How does a small protein grip a helical surface on which acidic side chains sit beside lysines, with nonpolar patches in between? Any charge it brings may find both a partner and a repelling neighbor, and any polar group it buries must make up for the water it sheds. That is the problem posed by this site on a tail assembly protein, and the binder here is a nanobody.

Target sequence: MSVVVIQSNNIIPIDFGQFELQFQISDDNLVKREEHLNAVMDVGDKAKELKDSESLPLVKEVCQKAFDDLFGPEAFEKVYALSGNSAMETASMLLQALNGVIIEYRKRVEASNDSFTKYLK

Starting nanobody sequence: QVKLEESGGGLVQAGGSLRLSCAASGSVSSIKSQGWFRQAPGKEREFVADIFMKSGSKYYADSVKGRFTIYRDNYKNTVYLQMNSLKPEDTAVYYCNARLEGSDPSYWGQGTQVTVSS

The two are predicted to dock like this:
């Protein structure tokens, strides 16, 4: 008889109302999530010092790179269209998604740690 | 307080290259981002490129993407702007800019002239 190991659900769904994106839980994607969160925060901070004609293309580019890297090439265009073609609203929705993902991931980790701790004594 | 000293400007023919340097001194550990703006005669000052110290993120104006590269020498507190495939439209005074932690006002260098002849 072999020992059966059951894999956890490694998907966190993100509901945008009209459609859903899926975040794949992996070490690589968790690191990418952090890097993209920092990039969005940085460009948002930089935008305060720039004219709209300078800042909006940068914000749009950062958001597109984040969605393409984490969710695939069609994700950005869907969210951008949903936002009414607004770079700033898209950035807001991206920040909400990335923060929501880490909150849910932390919950799953804490549940696993509580189970593990239970069996130590 | 931060002081910024630009160098590397000059006269170059279209298609040529220059490298600008911006050395920072003073409270350099407080610098959040450092980069470049430029101002041509009769025009508003415009953004060129920026690099964030902590993340390493780089940002470029659309007009210079693919031609200009910003990078940092971690050892010397110096940010560089490599300018390739220069065009007459790149002619301007280039100003180094640094923004400190804590959302204080930006610090500016005195500027260095770049002139691209056709």
């Amino acid at each position: 008889m072999s020992v059966v190991v059951i894999q956890s659900n490694n998907i966190i769904p993100i509901d945008f109302g009209q459609f859903e994106l899926q975040f794949q839980i992996s070490d690589d994607n968790l690191v990418k999530r952090e890097e993209h969160l920092n990039a969005v925060m940085d460009v948002g901070d930089k935008a305060k010092e720039l004219k709209d004609s300078e800042s909006l293309p940068l914000v749009k580019e950062v958001c597109q790179k984040a969605f393409d890297d984490l969710f695939g090439p069609e994700a950005f265009e869907k969210v951008y269209a949903l936002s009414g073609n607004s770079a700033m609203e898209t950035a807001s929705m991206l920040l909400q998604a990335l923060n929501g993902v880490i909150i849910e991931y932390r919950k799953r980790v804490e549940a696993s740690n509580d189970s593990f701790t239970k069996y130590l004594k | 307080q931060v002081k910024l000293e630009e160098s590397g400007g000059g006269l170059v023919q279209a298609g040529g290259s220059l490298r600008l340097s911006c050395a920072a001194s003073g409270s350099v550990s407080s610098i959040k981002s450092q980069g470049w703006f430029r101002q041509a005669p009769g025009k508003e000052r415009e953004f060129v490129a920026d690099i964030f110290m902590k993340s390493g993120s780089k940002y470029y104006a659309d007009s210079v993407k693919g031609r200009f590269t910003i990078y940092r020498d971690n050892y010397k507190n110096t940010v560089y702007l490599q300018m390739n495939s220069l065009k007459p439209e790149d002619t301007a005074v280039y100003y180094c800019n640094a923004r400190l932690e804590g959302s204080d006002p930006s610090y500016w260098g005195q500027g260095t002239q770049v002139t691209v002849s056709s």

Residues are numbered sequentially along each chain, not by an antibody scheme. All structures and binding changes here come from a model's evaluation of predicted interfaces, and none is measured.

The target presents a helical stretch carrying D42, D45, K46 and E49, a loop with L50 and K51, and further helical residues including E54, L58 and E61. The nanobody meets them with its three variable loops (CDR1, CDR2 and CDR3) and part of its framework. Each candidate is built from, and compared with, the best design so far, called the current lead.

What happens with S57->N in the binder's CDR2?

Result: Predicted affinity increases. Serine only grazes target A39 and D42, whereas asparagine hydrogen bonds to D42. Its longer side chain probably brings a neutral donor within reach of the carboxylate. This candidate becomes the current lead.

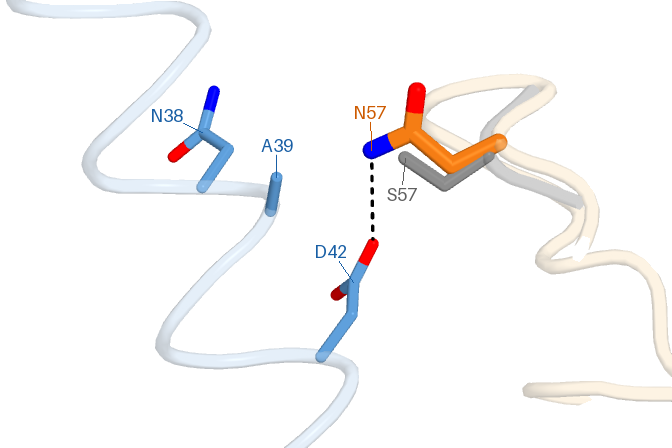
S57->N near target N38, A39 and D42, with the old side chain gray, the new one orange and target residues blue. Dashes in these pictures mark polar contacts in a single prediction; the discussion ignores those that don't recur across predictions.

How does S33->N in CDR1 fare?

Result: The mutation is computed to be favorable. Serine has no lasting contact with the target, while asparagine hydrogen bonds to target E49. Binder S106 loses its own bond to E49, so the gain may reflect a better-placed donor. N33 joins N57 in the current lead.

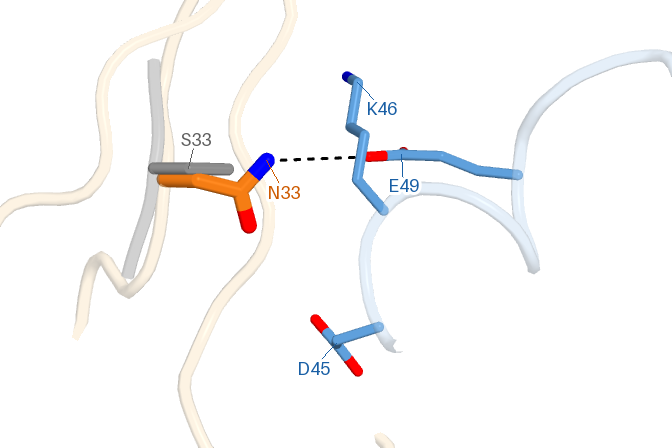
S33->N beside target D45, K46 and E49.

What does Y59->W do in CDR2?

Result: Predicted affinity is about the same. Both rings rest against target D42, V43 and L58. Tryptophan adds contact with V62 but gives up tyrosine's hydrogen bond to the backbone of A39, and the two effects may cancel. The current lead keeps Y59.

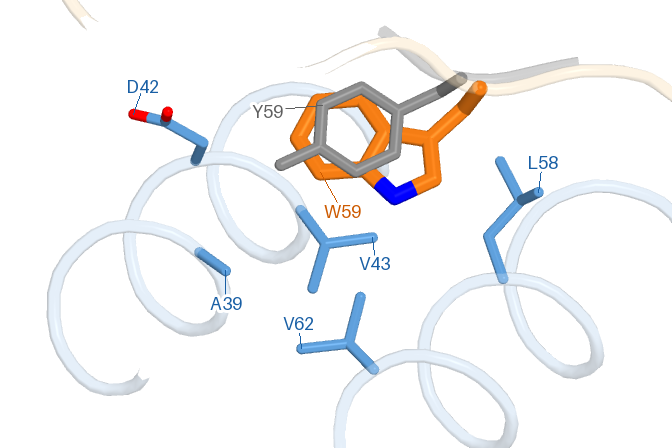
Y59->W with target A39, D42, V43, L58 and V62.

What comes of combining D50->L, F52->W and S55->D in CDR2 with R99->G in CDR3?

Result: The combination is disfavored by the calculation. L50 of the binder lies against target K46 and L58 but cannot keep aspartate's salt bridge to K46. W52 hydrogen bonds to target D42 while losing phenylalanine's contact with K46. D55 loses serine's bond to D42, and G99 forfeits arginine's salt bridges to target D45 and E49. The binder also shifts position. Lost charge pairing is a plausible cause, but no single mutation can be blamed, and none is kept.

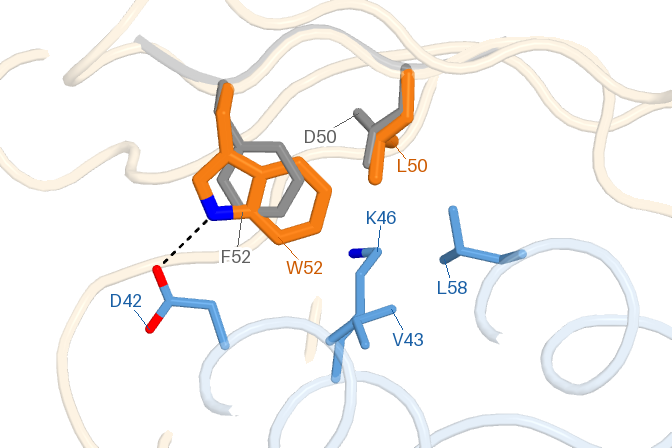
F52->W and D50->L with target D42, V43, K46 and L58, the old binder overlaid on the new pose.

What about F52->H alone?

Result: The predicted effect is negative. Phenylalanine lies across target D42 and K46, but the smaller, more polar histidine contacts only D42. Binder R99 also loses its salt bridge to target D45. The phenyl ring probably does useful work covering the lysine's hydrocarbon stem, and it stays.

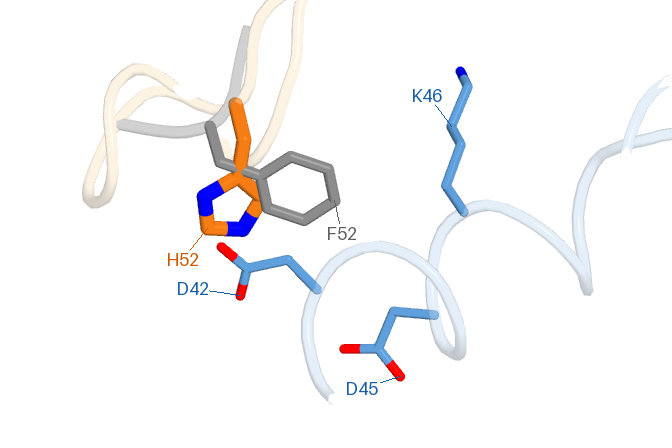
F52->H beside target D42, D45 and K46.

And F52->K, at the same CDR2 position?

Result: This mutation is predicted to diminish binding. Lysine still touches target D42 and K46, and adds salt bridges to D42 and D45 and a hydrogen bond to the D42 backbone. Elsewhere, binder R99 loses its bridge to D45 and framework F47 leaves target L58. New charge pairs may not repay the cost of replacing a rigid, nonpolar ring with a flexible, water-loving chain. F52 remains.

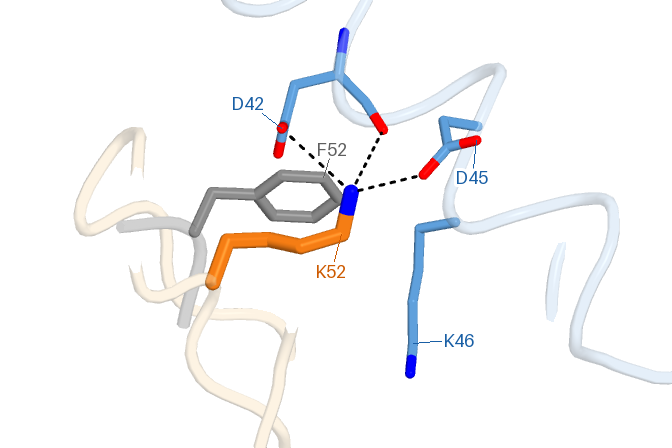
F52->K beside target D42, D45 and K46.

How does the model respond to K58->T in CDR2?

Result: The calculation is essentially indifferent. Neither side chain makes lasting contact with the target, and although neighboring Y59 gains contact with target V62, no benefit registers. The current lead is unchanged.

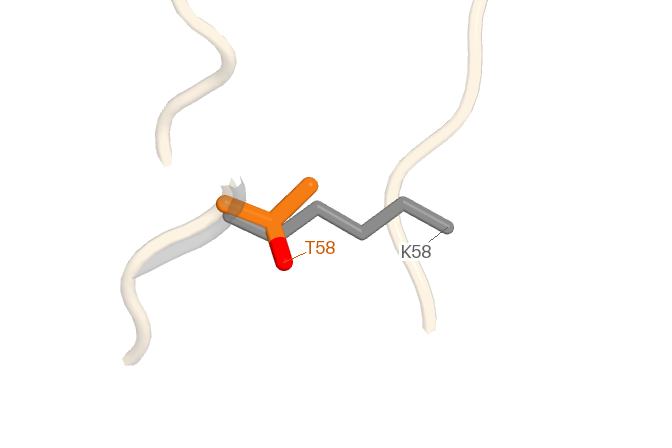
K58->T, with no target residue close enough to be drawn.

What follows from D50->W and F52->Y in CDR2, together with R99->Y and S106->N in CDR3?

Result: Predicted affinity decreases sharply. W50 contacts target L58 in place of the salt bridge to K46, and Y52 merely brushes target N38 and D42. Y99 lies on target D45 and K46 without arginine's salt bridges, while N106, like the serine before it, makes only glancing contact. The binder moves, taking framework F47 off target K46 and L50 and breaking the bridge from binder E44 to target K51. The bulkier set may not fit the original arrangement, and it is discarded.

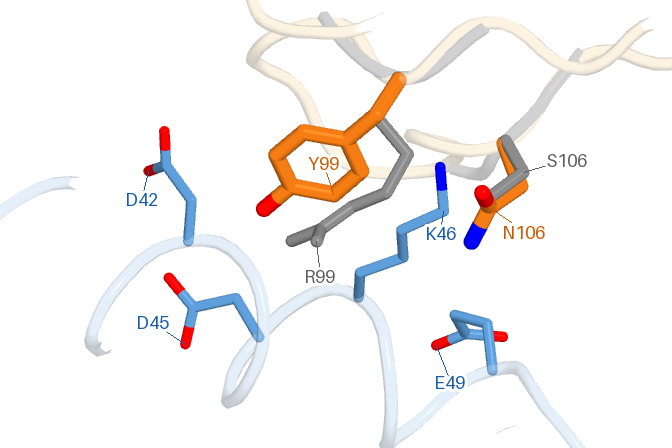
R99->Y and S106->N with target D42, D45, K46 and E49, the old binder overlaid on the new pose.

Where does K32->T in CDR1 leave the design?

Result: The predicted effect is roughly neutral. Lysine forms a salt bridge with target D45, which threonine hardly reaches, and binder R99 now sits near the like charge of target K48. The bridge seems to be worth little here, perhaps because water competes for it. The current lead retains K32.

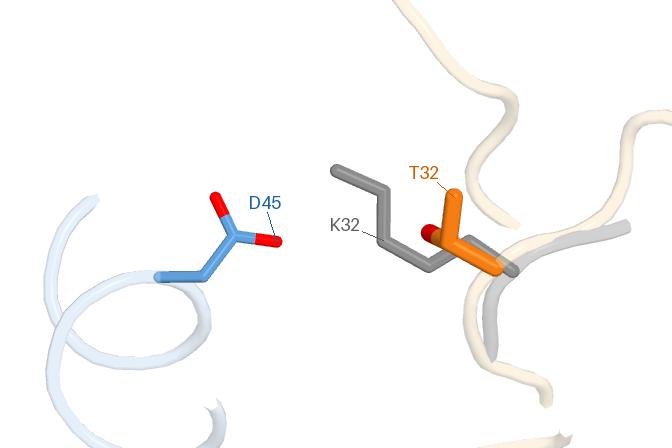
K32->T beside target D45.

What is the effect of N33->Y, also in CDR1?

Result: It is computed to be unfavorable. Asparagine's hydrogen bond to target E49 disappears, and tyrosine only skims D45, K46 and E49. Binder R99 loses its bridge to D45 as well. Given the earlier serine, a compact amide seems to suit this spot better than either a short hydroxyl or a large ring. N33 stays.

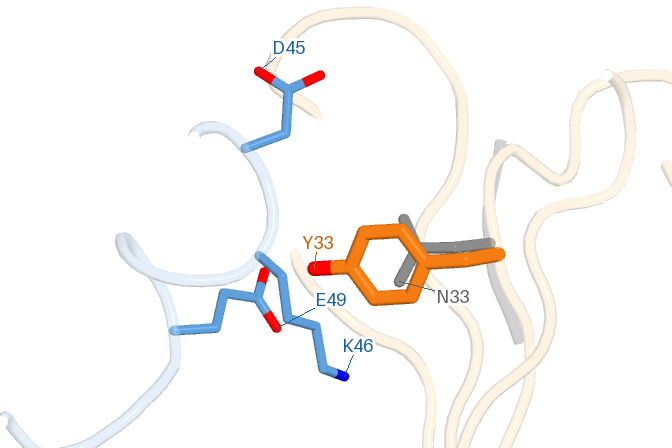
N33->Y with target D45, K46 and E49.

What if K58->T in CDR2 comes with R99->Q, E101->L and P105->E in CDR3?

Result: The set is predicted to boost binding. Only position 99 contacts the target steadily, before or after. Glutamine trades arginine's salt bridges to target D45 and E49 for hydrogen bonds to the D45 backbone and to E49, still lying against E49. Binder K32 and F52 settle onto D45, framework F37 meets target K46, and binder D50 is no longer close to the like charge of E49.

A neutral amide may allow a snugger fit, but the credit cannot be assigned: K58->T made little difference alone, and the others are not tested separately. All four mutations enter the current lead.

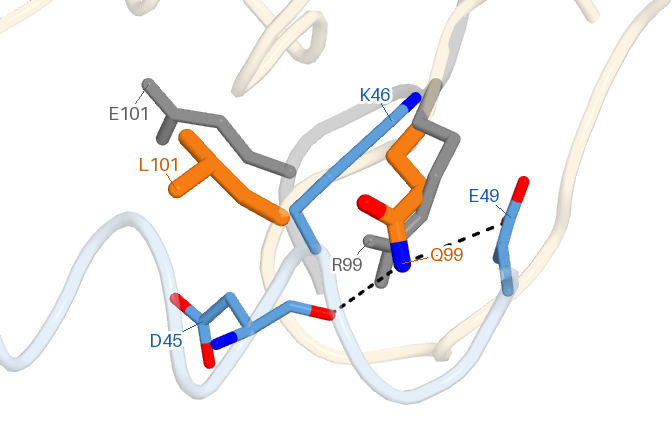
R99->Q and E101->L with target D45, K46 and E49.

How does S106->Y in CDR3 compare?

Result: Predicted affinity hardly moves. In the current lead, serine again hydrogen bonds to target E49, and tyrosine replaces that bond with packing. Binder F37 gains contact with E49 as Q99 stops lying against it. This looks like an even exchange, and S106 is retained.

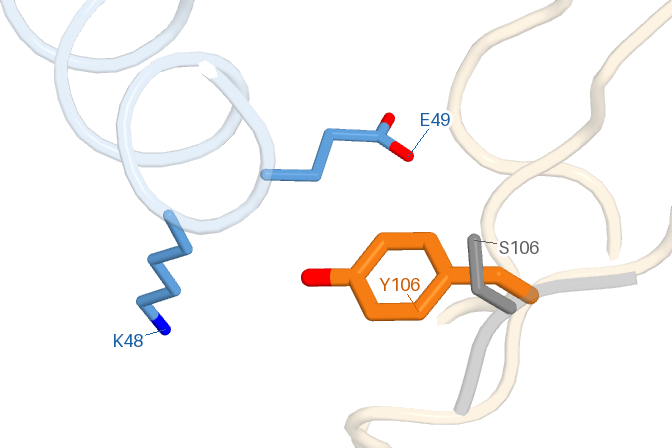
S106->Y near target K48 and E49.

And S106->K?

Result: The calculation disfavors it. Lysine lies along target E49 and forms a salt bridge in place of serine's hydrogen bond. However, binder K32 and F52 lose their packing on target D45, and Y59 loses a hydrogen bond it now makes to target D42. The local gain may come at the expense of the wider fit, so serine stays.

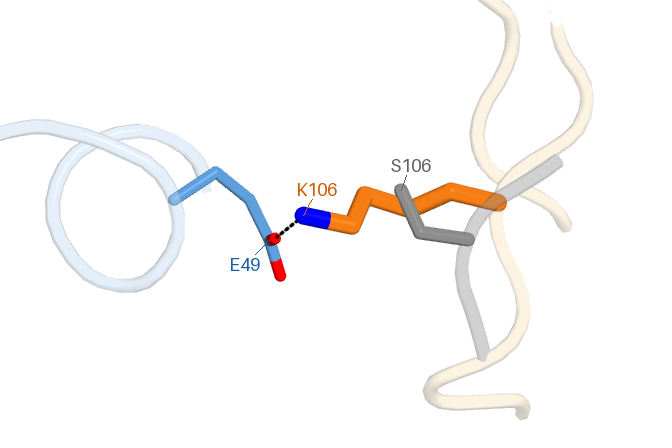
S106->K beside target E49.

What happens when N33->D in CDR1 accompanies D50->E, S55->A and Y59->D in CDR2?

Result: The predicted effect is strongly negative. The model cannot place this candidate reliably, so its contacts are unknown. In the current lead, N33 only grazes target K46, D50 pairs with K46, S55 and Y59 hydrogen bond to target D42, and Y59 also covers V43. Removing donors and adding carboxylates near an acidic helix is a plausible problem, though the individual effects cannot be separated. The set is dropped.

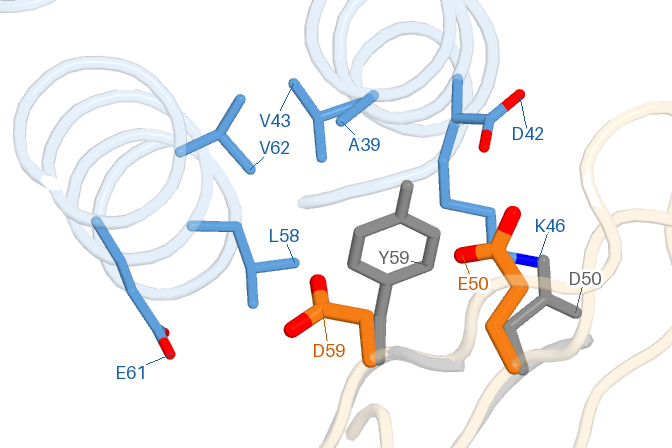
Y59->D and D50->E overlaid on the earlier design's pose, with target A39, D42, V43, K46, L58, E61 and V62.

What does D50->R do by itself in CDR2?

Result: It is computed to be highly unfavorable, and no dependable binding arrangement emerges. Aspartate sits against target K46 and forms a salt bridge with it. Arginine would put a larger, positive group beside that lysine, so repulsion and crowding are likely explanations. D50 is kept.

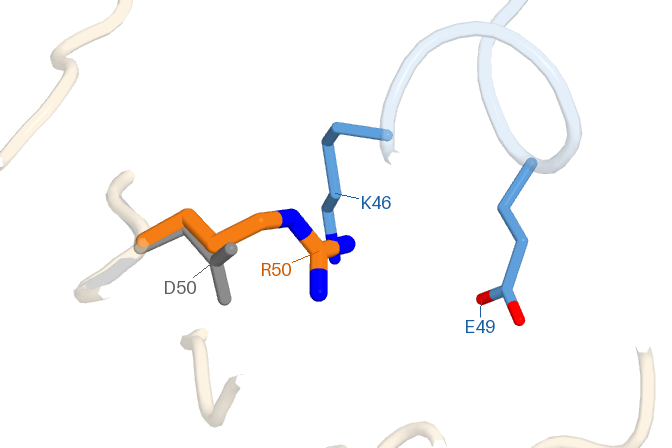
D50->R overlaid on the earlier design's pose, with target K46 and E49.

How does F52->H fare now that the current lead includes Q99?

Result: Predicted affinity decreases steeply. Phenylalanine now spans target D42, D45 and K46, whereas histidine contacts only D42, albeit with a hydrogen bond. The penalty exceeds the earlier one, perhaps because there is more packing to lose. F52 stays in place.

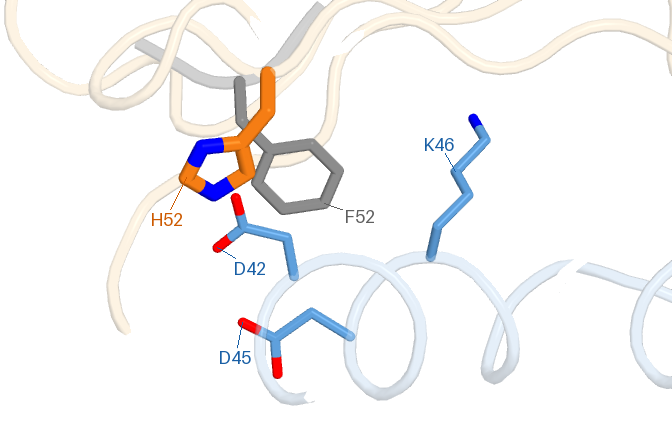
F52->H in the updated binder, with target D42, D45 and K46.

What about N57->D in CDR2?

Result: The mutation is strongly disfavored by the calculation. Aspartate resembles asparagine in shape, but it lacks the side-chain donor and carries the same charge as target D42. The hydrogen bond to D42 vanishes, leaving a faint touch on target A39. Binder F52 also comes away from target D45 and K46, and F37 from K46. The current lead keeps N57.

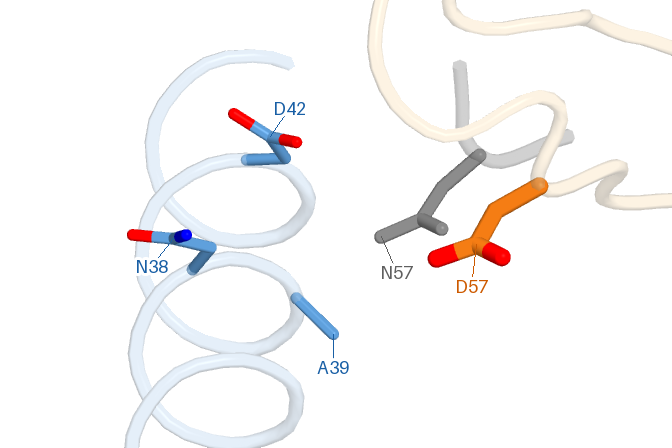
N57->D with target N38, A39 and D42.

And N57->L?

Result: This is predicted to diminish binding greatly. Leucine rests on target A39 but cannot hydrogen bond to D42. Binder S55 loses its bond to D42 too, and K32 and F52 lose packing on target D45, although Y59 gains contact with target L58. Since an uncharged replacement also fares poorly, the missing donor probably matters, beyond any repulsion. N57 remains.

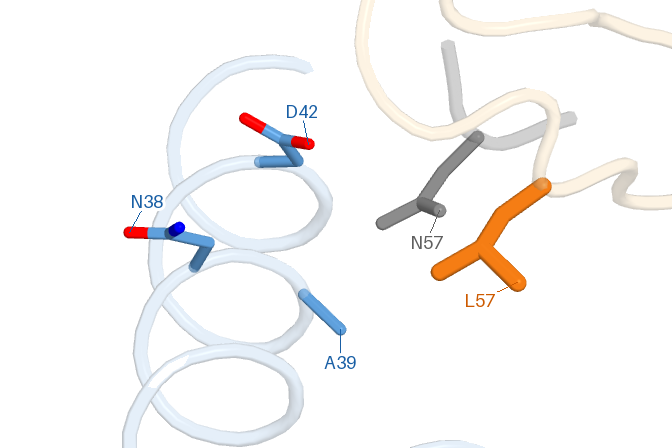
N57->L with target N38, A39 and D42.

What comes of K32->R in CDR1 with D50->Q, F52->N and S55->N in CDR2?

Result: The predicted effect is large and negative, and the model finds no trustworthy placement. The replaced residues supply salt bridges to target D45 (K32) and K46 (D50), a ring across D42, D45 and K46 (F52), and a hydrogen bond to D42 (S55). Losing the ring and the partner for K46 could explain the outcome, but the mutations are not isolated. None is adopted.

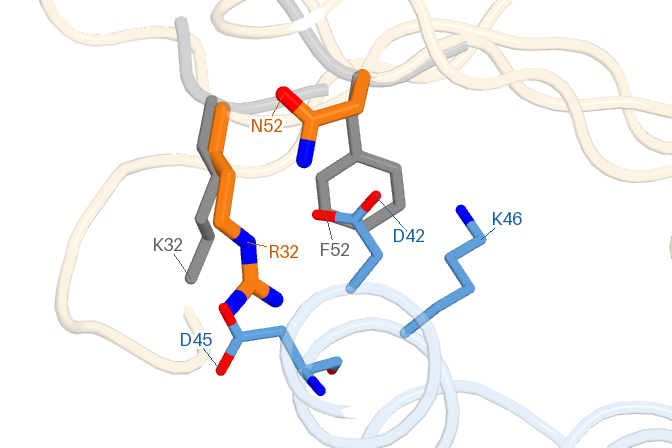
F52->N and K32->R overlaid on the earlier design's pose, with target D42, D45 and K46.

The best design overall carries S33->N, S57->N, K58->T, R99->Q, E101->L and P105->E. Its predicted binding is far better than the starting nanobody's, and its modelled interface is moderately confident.

Final sequence: QVKLEESGGGLVQAGGSLRLSCAASGSVSSIKNQGWFRQAPGKEREFVADIFMKSGNTYYADSVKGRFTIYRDNYKNTVYLQMNSLKPEDTAVYYCNAQLLGSDESYWGQGTQVTVSS

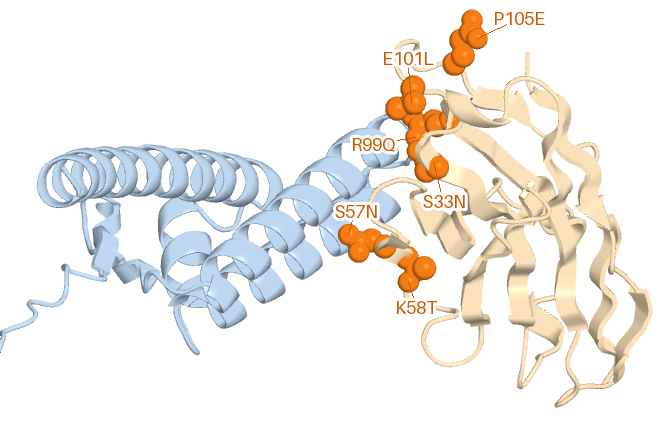
The final complex, with the target pale blue, the binder pale orange and side chains that differ from the start as orange spheres.

What, then, does this target want? The predictions favor neutral hydrogen-bond donors facing its acids. Target D42 accepts bonds from binder S55, N57 and Y59, with asparagine preferred at 57 and tryptophan tolerated at 59. Target E49 accepts them from N97, Q99 and S106, though glutamine's benefit is seen only alongside other mutations. Asparagine is also favored at binder position 33, even though its bond to E49 does not persist in the final model.

Around target K46, the predictions favor an acid at binder position 50 and phenylalanine at 52. Framework F37 and F47 cover K46 and L50 of the target, with F47 extending to E54 and L58. Binder E44, K65 and D104 pair with target K51, E61 and K48 respectively, but neither they nor those framework rings are tested by mutation. Binder positions 32 and 58 tolerate threonine.

The choices to avoid, by these predictions, are arginine at binder position 50, histidine or lysine at 52, aspartate or leucine at 57, and tyrosine at 33. Adding lysine just because an acid is nearby is also disfavored: at both 52 and 106, it makes new salt bridges while predicted affinity decreases.